The target is human HMCES, the abasic site processing protein: CGRTSCHLPRDVLTRACAYQDRRGQQRLPEWRDPDKYCPSYNKSPQSNSPVLLSRLHFEKDADSSERIIAPMRWGLVPSWFKESDPSKLQFNTTNCRSDTVMEKRSFKVPLGKGRRCVVLADGFYEWQRCQGTNQRQPYFIYFPQIKTEKSGSIGAADSPENWEKVWDNWRLLTMAGIFDCWEPPEGGDVLYSYTIITVDSCKGLSDIHHRMPAILDGEEAVSKWLDFGEVSTQEALKLIHPTENITFHAVSSVVNNSRNNTPECLAPV

The starting binder is a nanobody: EVQLVESGGRLVRTGGSLRLSCAASGLTFSSYAMGWFRQAPGKEREVVAAISRSGGSTWHADFVKGRFTISRDNAKNTVYLQMNSLKPEDTAVYYCAASFGYHLTEDEYDYWGQGTQVTVSS

In silico complex, binder last:
Amino acid sequence: CGRTSCHLPRDVLTRACAYQDRRGQQRLPEWRDPDKYCPSYNKSPQSNSPVLLSRLHFEKDADSSERIIAPMRWGLVPSWFKESDPSKLQFNTTNCRSDTVMEKRSFKVPLGKGRRCVVLADGFYEWQRCQGTNQRQPYFIYFPQIKTEKSGSIGAADSPENWEKVWDNWRLLTMAGIFDCWEPPEGGDVLYSYTIITVDSCKGLSDIHHRMPAILDGEEAVSKWLDFGEVSTQEALKLIHPTENITFHAVSSVVNNSRNNTPECLAPV
Amino acid sequence: EVQLVESGGRLVRTGGSLRLSCAASGLTFSSYAMGWFRQAPGKEREVVAAISRSGGSTWHADFVKGRFTISRDNAKNTVYLQMNSLKPEDTAVYYCAASFGYHLTEDEYDYWGQGTQVTVSS
């Protein structure tokens, strides 16, 4: 998984993240660094995307079931990294394989500190290798959405009215992530960065690509993954598995260029 | 300065019972998961039991399951280990430890007590 869409304005995104705390109270996540949120239909590694994490990471007295939402850099920068420029990291931390997470120091160490996060997106893109050509067909992959007579079509989101019909009640994709905190050696703000955990693809996606992000399907899974105060690392890792509750459609090659940030990136072809 | 002070270790007979206490200071106790570990002479230290921040989740090693119970009182900044049906094999120094997240491995625990000796005679 190396490309996502996360294009919702901050207020729409925040409402889509409404949740219940451990006492059953409805809440919205509290933002940190909201000015770093850069919505786009076409997010790539090294860009910032919003993640959920437990309030306990920031406040020692906090209820660990309360959620913070914050933009973080895609591509985990380990806390022990010594160079001044994160782009010089010698290995790829965009994704973390679930089968080796406890063997890789870059992921094992932050996971042991409870640094679990939920990576938010409209959905993700994958490229299918077409037999007999070097061409690759991009697909947009996302949770099945509840359809009503009021529901708009993704390809018809050309006007404000059509956009609202599609996106106002969009169910965000929730992917399991690990984050770390890096203090630049030259000083400055702490860098928060994440990796997306991957698993073998479910049967429904296996013709597109052999790997998929670890998707947390439903509030129970999201809550358990986030709550490092009550859910051990060992118990949390049991949430990491493929899901068949996923849908997709083919999109045009516009998405191939990561500088293209238009609704056409995710429109069905 | 964070301090964890164990108490209650003593000599008991096989089949006896004992309650260990660990008083914590210098930290916000309710923010930490707690664990009990033990180390017998010539052996590696091993996790005995662990409890989440709120006390809502507990874990016990198989070799003590049904005999030992971890609990905590956040108002008193204290974690306990109730030890029943003691065996000579339970003879060890028992340590309490604190971790910011809920973990079952000793590498993840940041603060440690000095230990309290439990000796189980035949």

Residues are numbered sequentially along each chain, not by an antibody scheme. The site spans helices and loops in three stretches of HMCES: Leu56 to Ser64, Met102 to Gly114, and Phe228 to Gln234. At the start, serines in the nanobody's CDR2 loop hydrogen-bond to target Glu230, while its CDR3 loop reaches all three stretches.

Every structure and outcome here is a computed prediction, untested by experiment. Each candidate makes replacements in the incumbent, the best nanobody so far, and is compared with it.

Q: What does Glu106Pro + Glu108Ala do? In CDR3, Glu106 has no steady contact with the target, and Glu108 rests against target Gly112.

A: Predicted binding is greatly reduced, and the starting design stays. The nanobody can no longer be placed on HMCES with confidence. Proline restricts the backbone and may distort the loop, although this pair does not separate the two replacements.

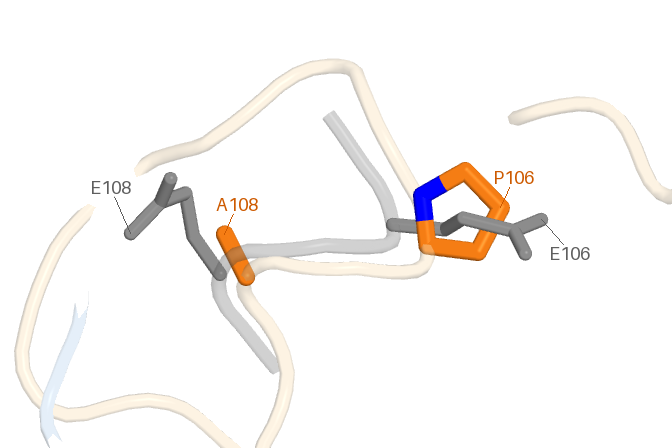
Glu106Pro + Glu108Ala, with the old binder laid onto the new pose, old side chains gray and new ones orange; target residues, blue in close-ups, are too distant to be drawn. Only one of the repeated predictions is pictured each time, with dashes for its possible hydrogen bonds; the discussion ignores those that don't recur across predictions.

Q: How does Leu104Phe + Glu108Ala fare? Leu104 lies against target Gln234, and Glu108 against target Gly112.

A: It is a better predicted binder and becomes the incumbent. Phe104 touches target Ser232 as well as Gln234, while Ala108 only grazes target Gly112. Binder Tyr102 gains a backbone hydrogen bond with target Thr233, which binder His103 now touches too, though some contacts with target Lys60, Gly112 and Glu230 disappear. Either replacement could be responsible. Since Ala108 is acceptable here, proline is the likelier cause of the previous loss.

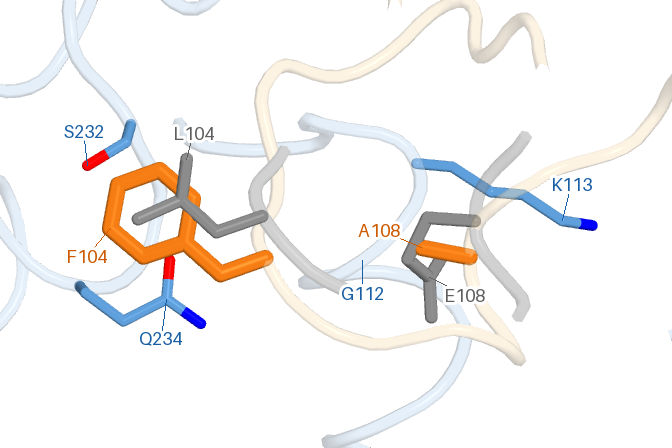
Leu104Phe + Glu108Ala, with target Gly112, Lys113, Ser232 and Gln234.

Q: What follows from Ser30Asn + Ser99Asn + Phe104Leu + Thr105Glu? Ser30, in CDR1, brushes target Asp61. In CDR3, Ser99 has no steady partner, Phe104 meets target Ser232 and Gln234, and Thr105 just reaches that same glutamine.

A: A large predicted gain follows, and all four are carried forward. Asn99 hydrogen-bonds to the backbone of target Gly112, plausibly because its amide reaches farther than serine's hydroxyl. The restored Leu104 sits against target Gln234 and bonds to it through its own backbone. Glu105 forms a salt bridge with target Lys108, while Asn30 remains marginal. The new polar contacts may explain the gain, but no single replacement can take the credit.

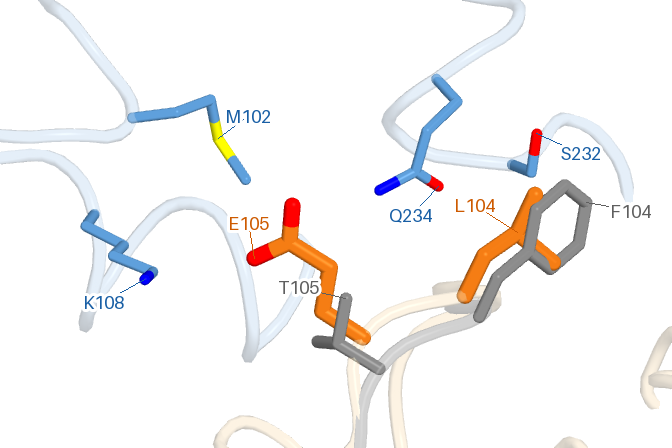
Phe104Leu + Thr105Glu, with target Met102, Lys108, Ser232 and Gln234.

Q: What about Phe100Tyr + Gly101Ala + Glu105Thr, all in CDR3? Phe100 lies against target Leu56 and Phe228, Gly101 skims target Gly112 to Gly114 and Phe228, and Glu105 pairs with target Lys108.

A: Predicted binding is improved, giving a new incumbent. Tyr100 keeps the ring's contacts and adds a hydrogen bond to the backbone of target Leu56. Ala101 settles against target Lys113 and Phe228. The added hydroxyl and methyl probably make fuller use of this surface, and alanine may also stiffen the loop. Thr105 gives up the salt bridge, so that pairing appears dispensable.

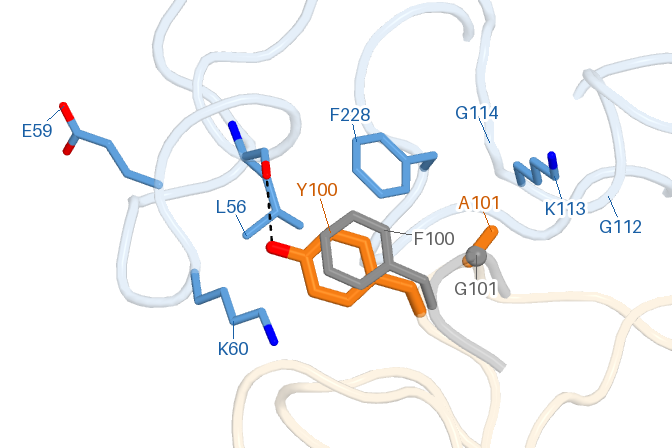
Phe100Tyr + Gly101Ala, with target residues including Leu56, Lys113 and Phe228.

Q: What is the effect of Asn30Arg? In the incumbent, this CDR1 asparagine makes no lasting contact with HMCES.

A: Predicted binding is essentially unchanged, so Asn30 stays. Arg30 forms a salt bridge with target Asp61, while binder Leu104 loses touch with target Ser232. A charge pair at the rim may earn little more than it costs in displaced water and side-chain freedom.

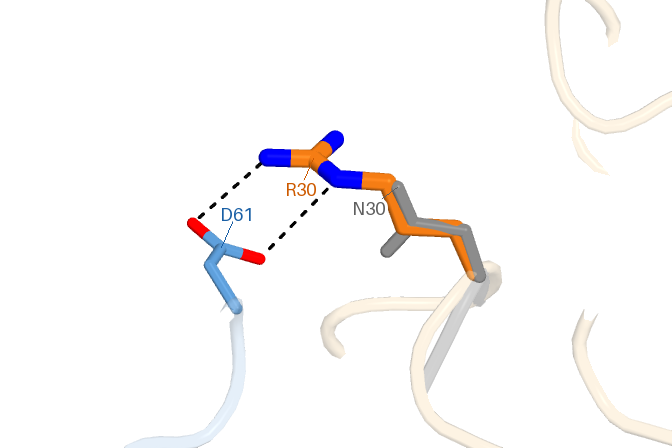
Asn30Arg, with target Asp61.

Q: Where does Phe63Ser + Asp110Glu rank? Neither framework Phe63 nor CDR3 Asp110 steadily touches the target.

A: It ranks about level with the incumbent and is not kept. The new residues also lack target partners, which probably explains the indifference. A hydrogen bond from binder Ser31 to the backbone of target Lys60 is lost without evident cost.

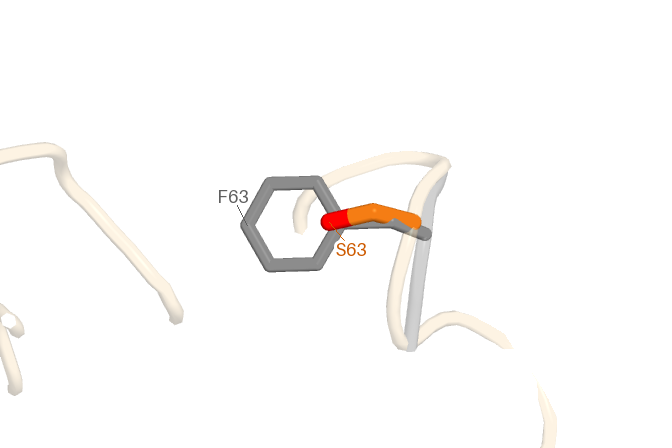
Phe63Ser, with no target residue near enough to draw.

Q: And Asn30Ser + Asp110Glu? Both old residues lack a regular partner on HMCES.

A: There is no clear predicted gain or loss, and the incumbent remains. Neither Ser30 nor Glu110 engages the target, so these conservative replacements seem to leave the interface alone.

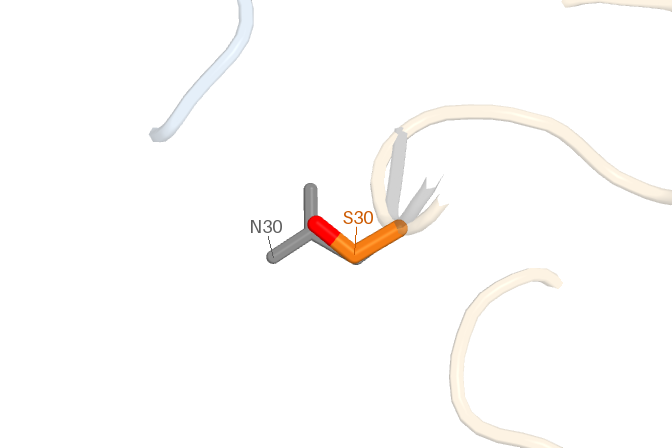
Asn30Ser, with no target residue in drawing range.

Q: What happens with Tyr32Gln + Tyr100Lys + Tyr102His? Tyr32, in CDR1, has no steady contact. Tyr100 touches target Leu56 and Phe228 and bonds to the leucine's backbone. Tyr102 lies along target Glu230, Val231 and Ser232, pairing backbone to backbone with target Phe228 and Thr233.

A: This candidate is a poorer predicted binder and is set aside. Lys100 touches target Lys113 but loses the tyrosine's contacts and brings a positive charge near target Arg115. His102 keeps the backbone bonds but no longer covers target Glu230, and Gln32 finds no partner. Binder Arg53 also ends up near target Arg22, another like charge. Lost aromatic packing and repulsion are likely causes, though each replacement's share is unknown.

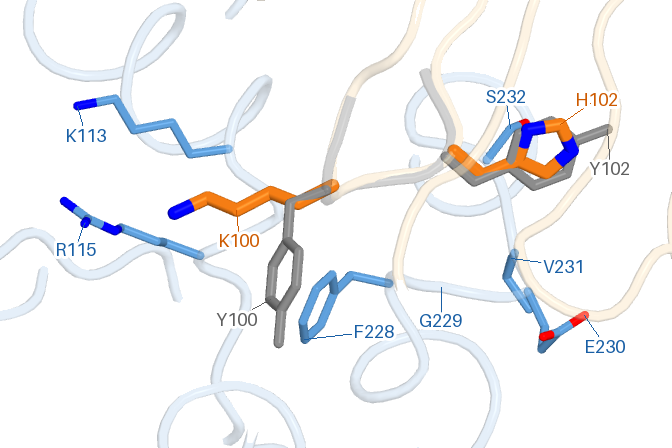
Tyr100Lys + Tyr102His, with target Lys113, Arg115 and Phe228 to Ser232.

Q: How does Tyr32Phe + Thr105Asp compare? Tyr32 has no consistent target contact, and Thr105 grazes target Gln234.

A: Predicted binding is about the same, and neither is adopted. Phe32 makes no steady contact, and Asp105 only brushes target Met102 and Gln234. Binder Tyr100 exchanges its contacts with target Leu56 and Phe228 for a hydrogen bond to target Lys60, suggesting that this ring has more than one workable position.

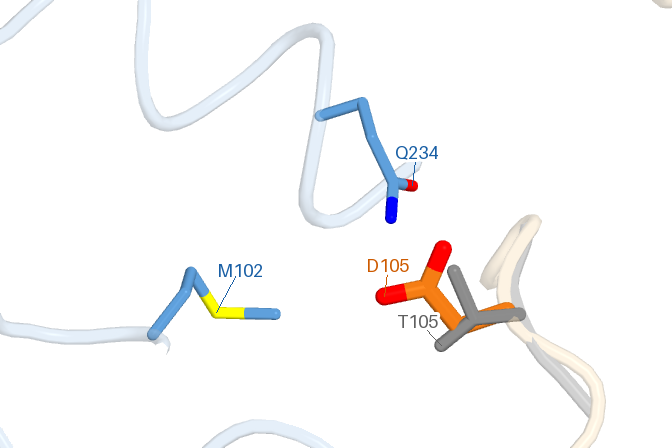
Thr105Asp, with target Met102 and Gln234.

Q: What comes of Asn30Ser + Thr105Asp + Glu106Ala? Thr105 lightly touches target Gln234, while the other two have no steady partner.

A: It ranks slightly higher and becomes the incumbent. Asp105 skims target Met102 and Gln234, and Ser30 and Ala106 stay unengaged. Binder His103 loses a hydrogen bond to target Thr233, and binder Leu104 its contact with target Ser232. The contacts do not explain this small predicted gain.

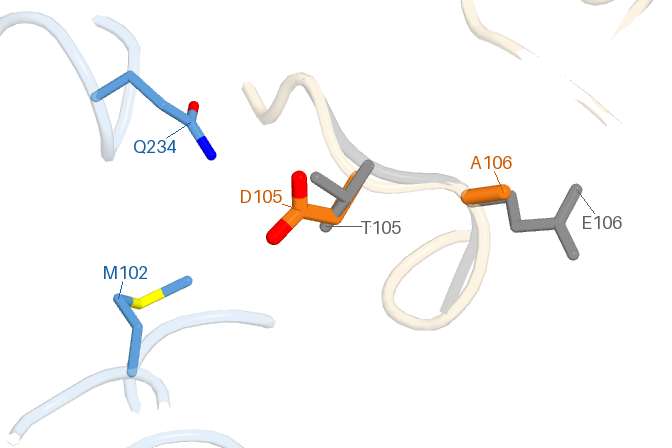
Thr105Asp + Glu106Ala, with target Met102 and Gln234.

Q: What does Ser30Asn + Trp59His + Ala106Glu do? The old residues, one in each CDR, have no steady hold on the target.

A: Predicted binding is slightly reduced, so the incumbent stands. Asn30 grazes target Asp61, His59 and Glu106 find no partner, and binder Ser57 regains a hydrogen bond to the backbone of target Glu230. Nothing in these contacts accounts for the dip.

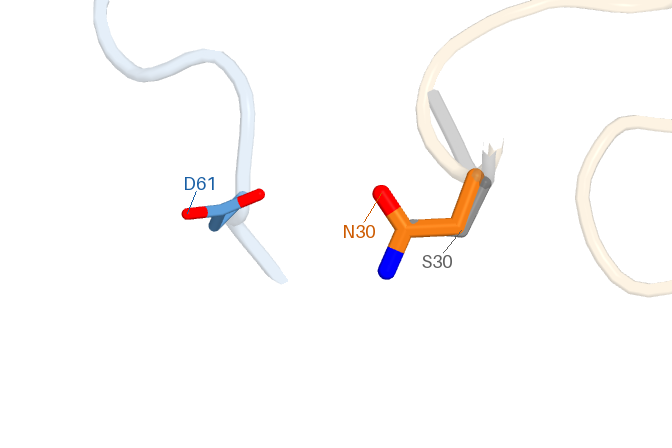
Ser30Asn, with target Asp61.

Q: What about Ser30Asn + Ala33Gly + Ala106Glu? Like the other two, Ala33 in CDR1 makes no regular contact with HMCES.

A: The combination is predicted to destabilize the complex and is dropped. Asn30 again brushes target Asp61, and the others remain unengaged. The previous candidate shares two of these replacements and loses less, so suspicion falls on Gly33. Removing a methyl could loosen the nanobody's own loop packing, though the contacts offer no evidence of this.

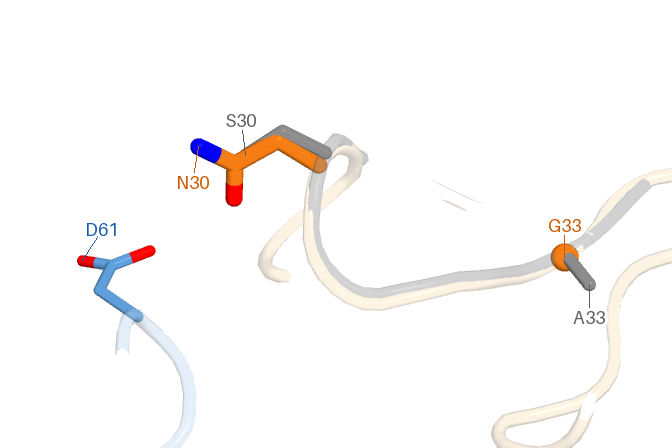
Ser30Asn + Ala33Gly, with target Asp61.

Q: How does Ser30Asn + Ala106Ser fare? Neither Ser30 nor Ala106 has a steady target partner.

A: Predicted binding is practically unchanged, and the incumbent is retained. Asn30 just reaches target Asp61, while Ser106 makes no lasting contact. This suggests that Asn30 alone is not behind the two preceding losses.

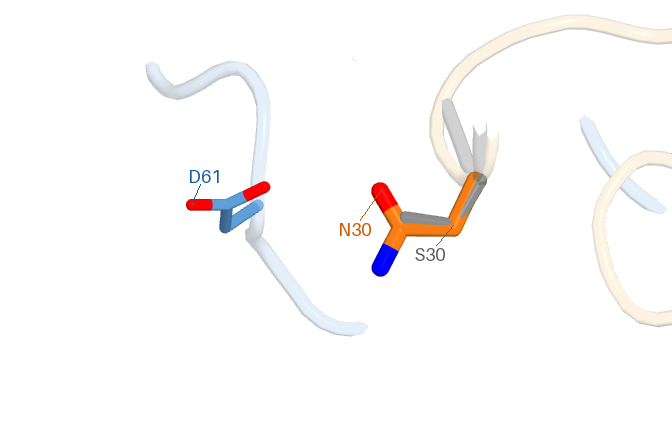
Ser30Asn, shown beside target Asp61.

Q: Where does Leu27Phe + Asp110Glu rank? Leu27 in CDR1 and Asp110 in CDR3 both lack persistent target contacts.

A: It ranks alongside the incumbent and is not taken up. Binder Ser31 comes to rest against target Lys60, but neither new side chain engages HMCES, which is probably why their extra bulk matters little.

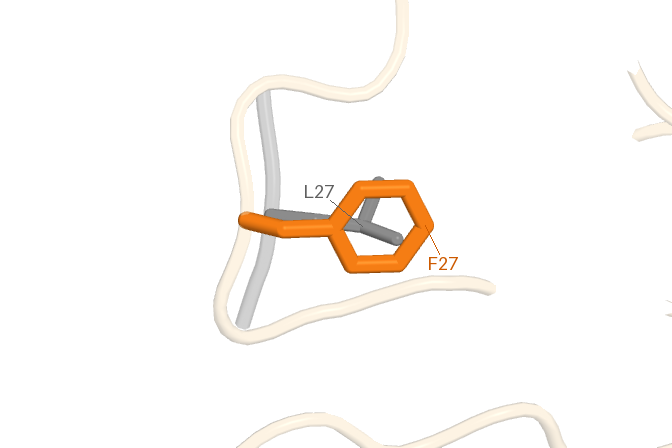
Leu27Phe, with no target residue close enough to show.

Q: What is the effect of Ser30Gly + Ala106Glu? Again, neither old residue steadily touches the target.

A: It is a comparable predicted binder, and the incumbent stays. Gly30 and Glu106 form no steady contacts. Glutamate thus seems tolerable at binder position 106, which points toward Trp59His and Ala33Gly in the earlier losses without isolating either.

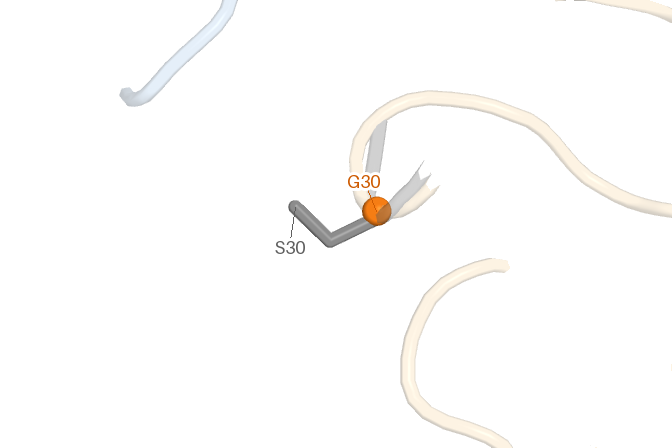
Ser30Gly, with no target residue near enough to appear.

The best design overall is the incumbent that results from Asn30Ser + Thr105Asp + Glu106Ala: EVQLVESGGRLVRTGGSLRLSCAASGLTFSSYAMGWFRQAPGKEREVVAAISRSGGSTWHADFVKGRFTISRDNAKNTVYLQMNSLKPEDTAVYYCAANYAYHLDADAYDYWGQGTQVTVSS

It differs from the start by Ser99Asn + Phe100Tyr + Gly101Ala + Thr105Asp + Glu106Ala + Glu108Ala, all in CDR3. It is a far better predicted binder than the starting nanobody, and its interface is modelled with confidence.

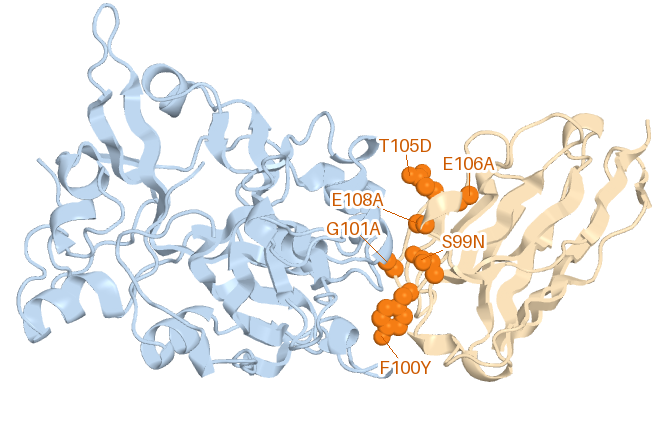
The whole final complex, with HMCES pale blue, the nanobody pale orange and the side chains that differ from the start as orange spheres.

Q: What does this target want from a binder?

A: The predictions favor a CDR3 that packs closely and hydrogen-bonds to the target's backbone. The favored set has an amide at binder Asn99 for target Gly112, an aromatic ring with a hydroxyl at Tyr100 for target Leu56 and Phe228, and a small side chain at Ala101 against target Lys113. Binder Tyr102, His103 and Leu104 continue along the target's Phe228 to Gln234 stretch, offering rings, aliphatic packing and backbone bonds. Binder Asp107 supplies an acid for target Lys108, and the small Ala108 sits against target Gly112. The retained replacements arrive in groups, so the support is for the combination.

In CDR2, the hydroxyl-bearing Ser52 and Ser54 hold target Glu230, and Arg53 spans target Leu56, Ala62 and Gly229, though no candidate varies them. In CDR1, Ser31 and Tyr32 hydrogen-bond to target Lys60.

Binder positions 30, 105 and 110 appear tolerant, and salt bridges from the first two seem unnecessary. With the caution due to grouped replacements, the predictions favor avoiding proline at binder position 106, glycine at 33, and the loss of the tyrosines at 100 and 102, especially when that puts a positive charge near target Arg115.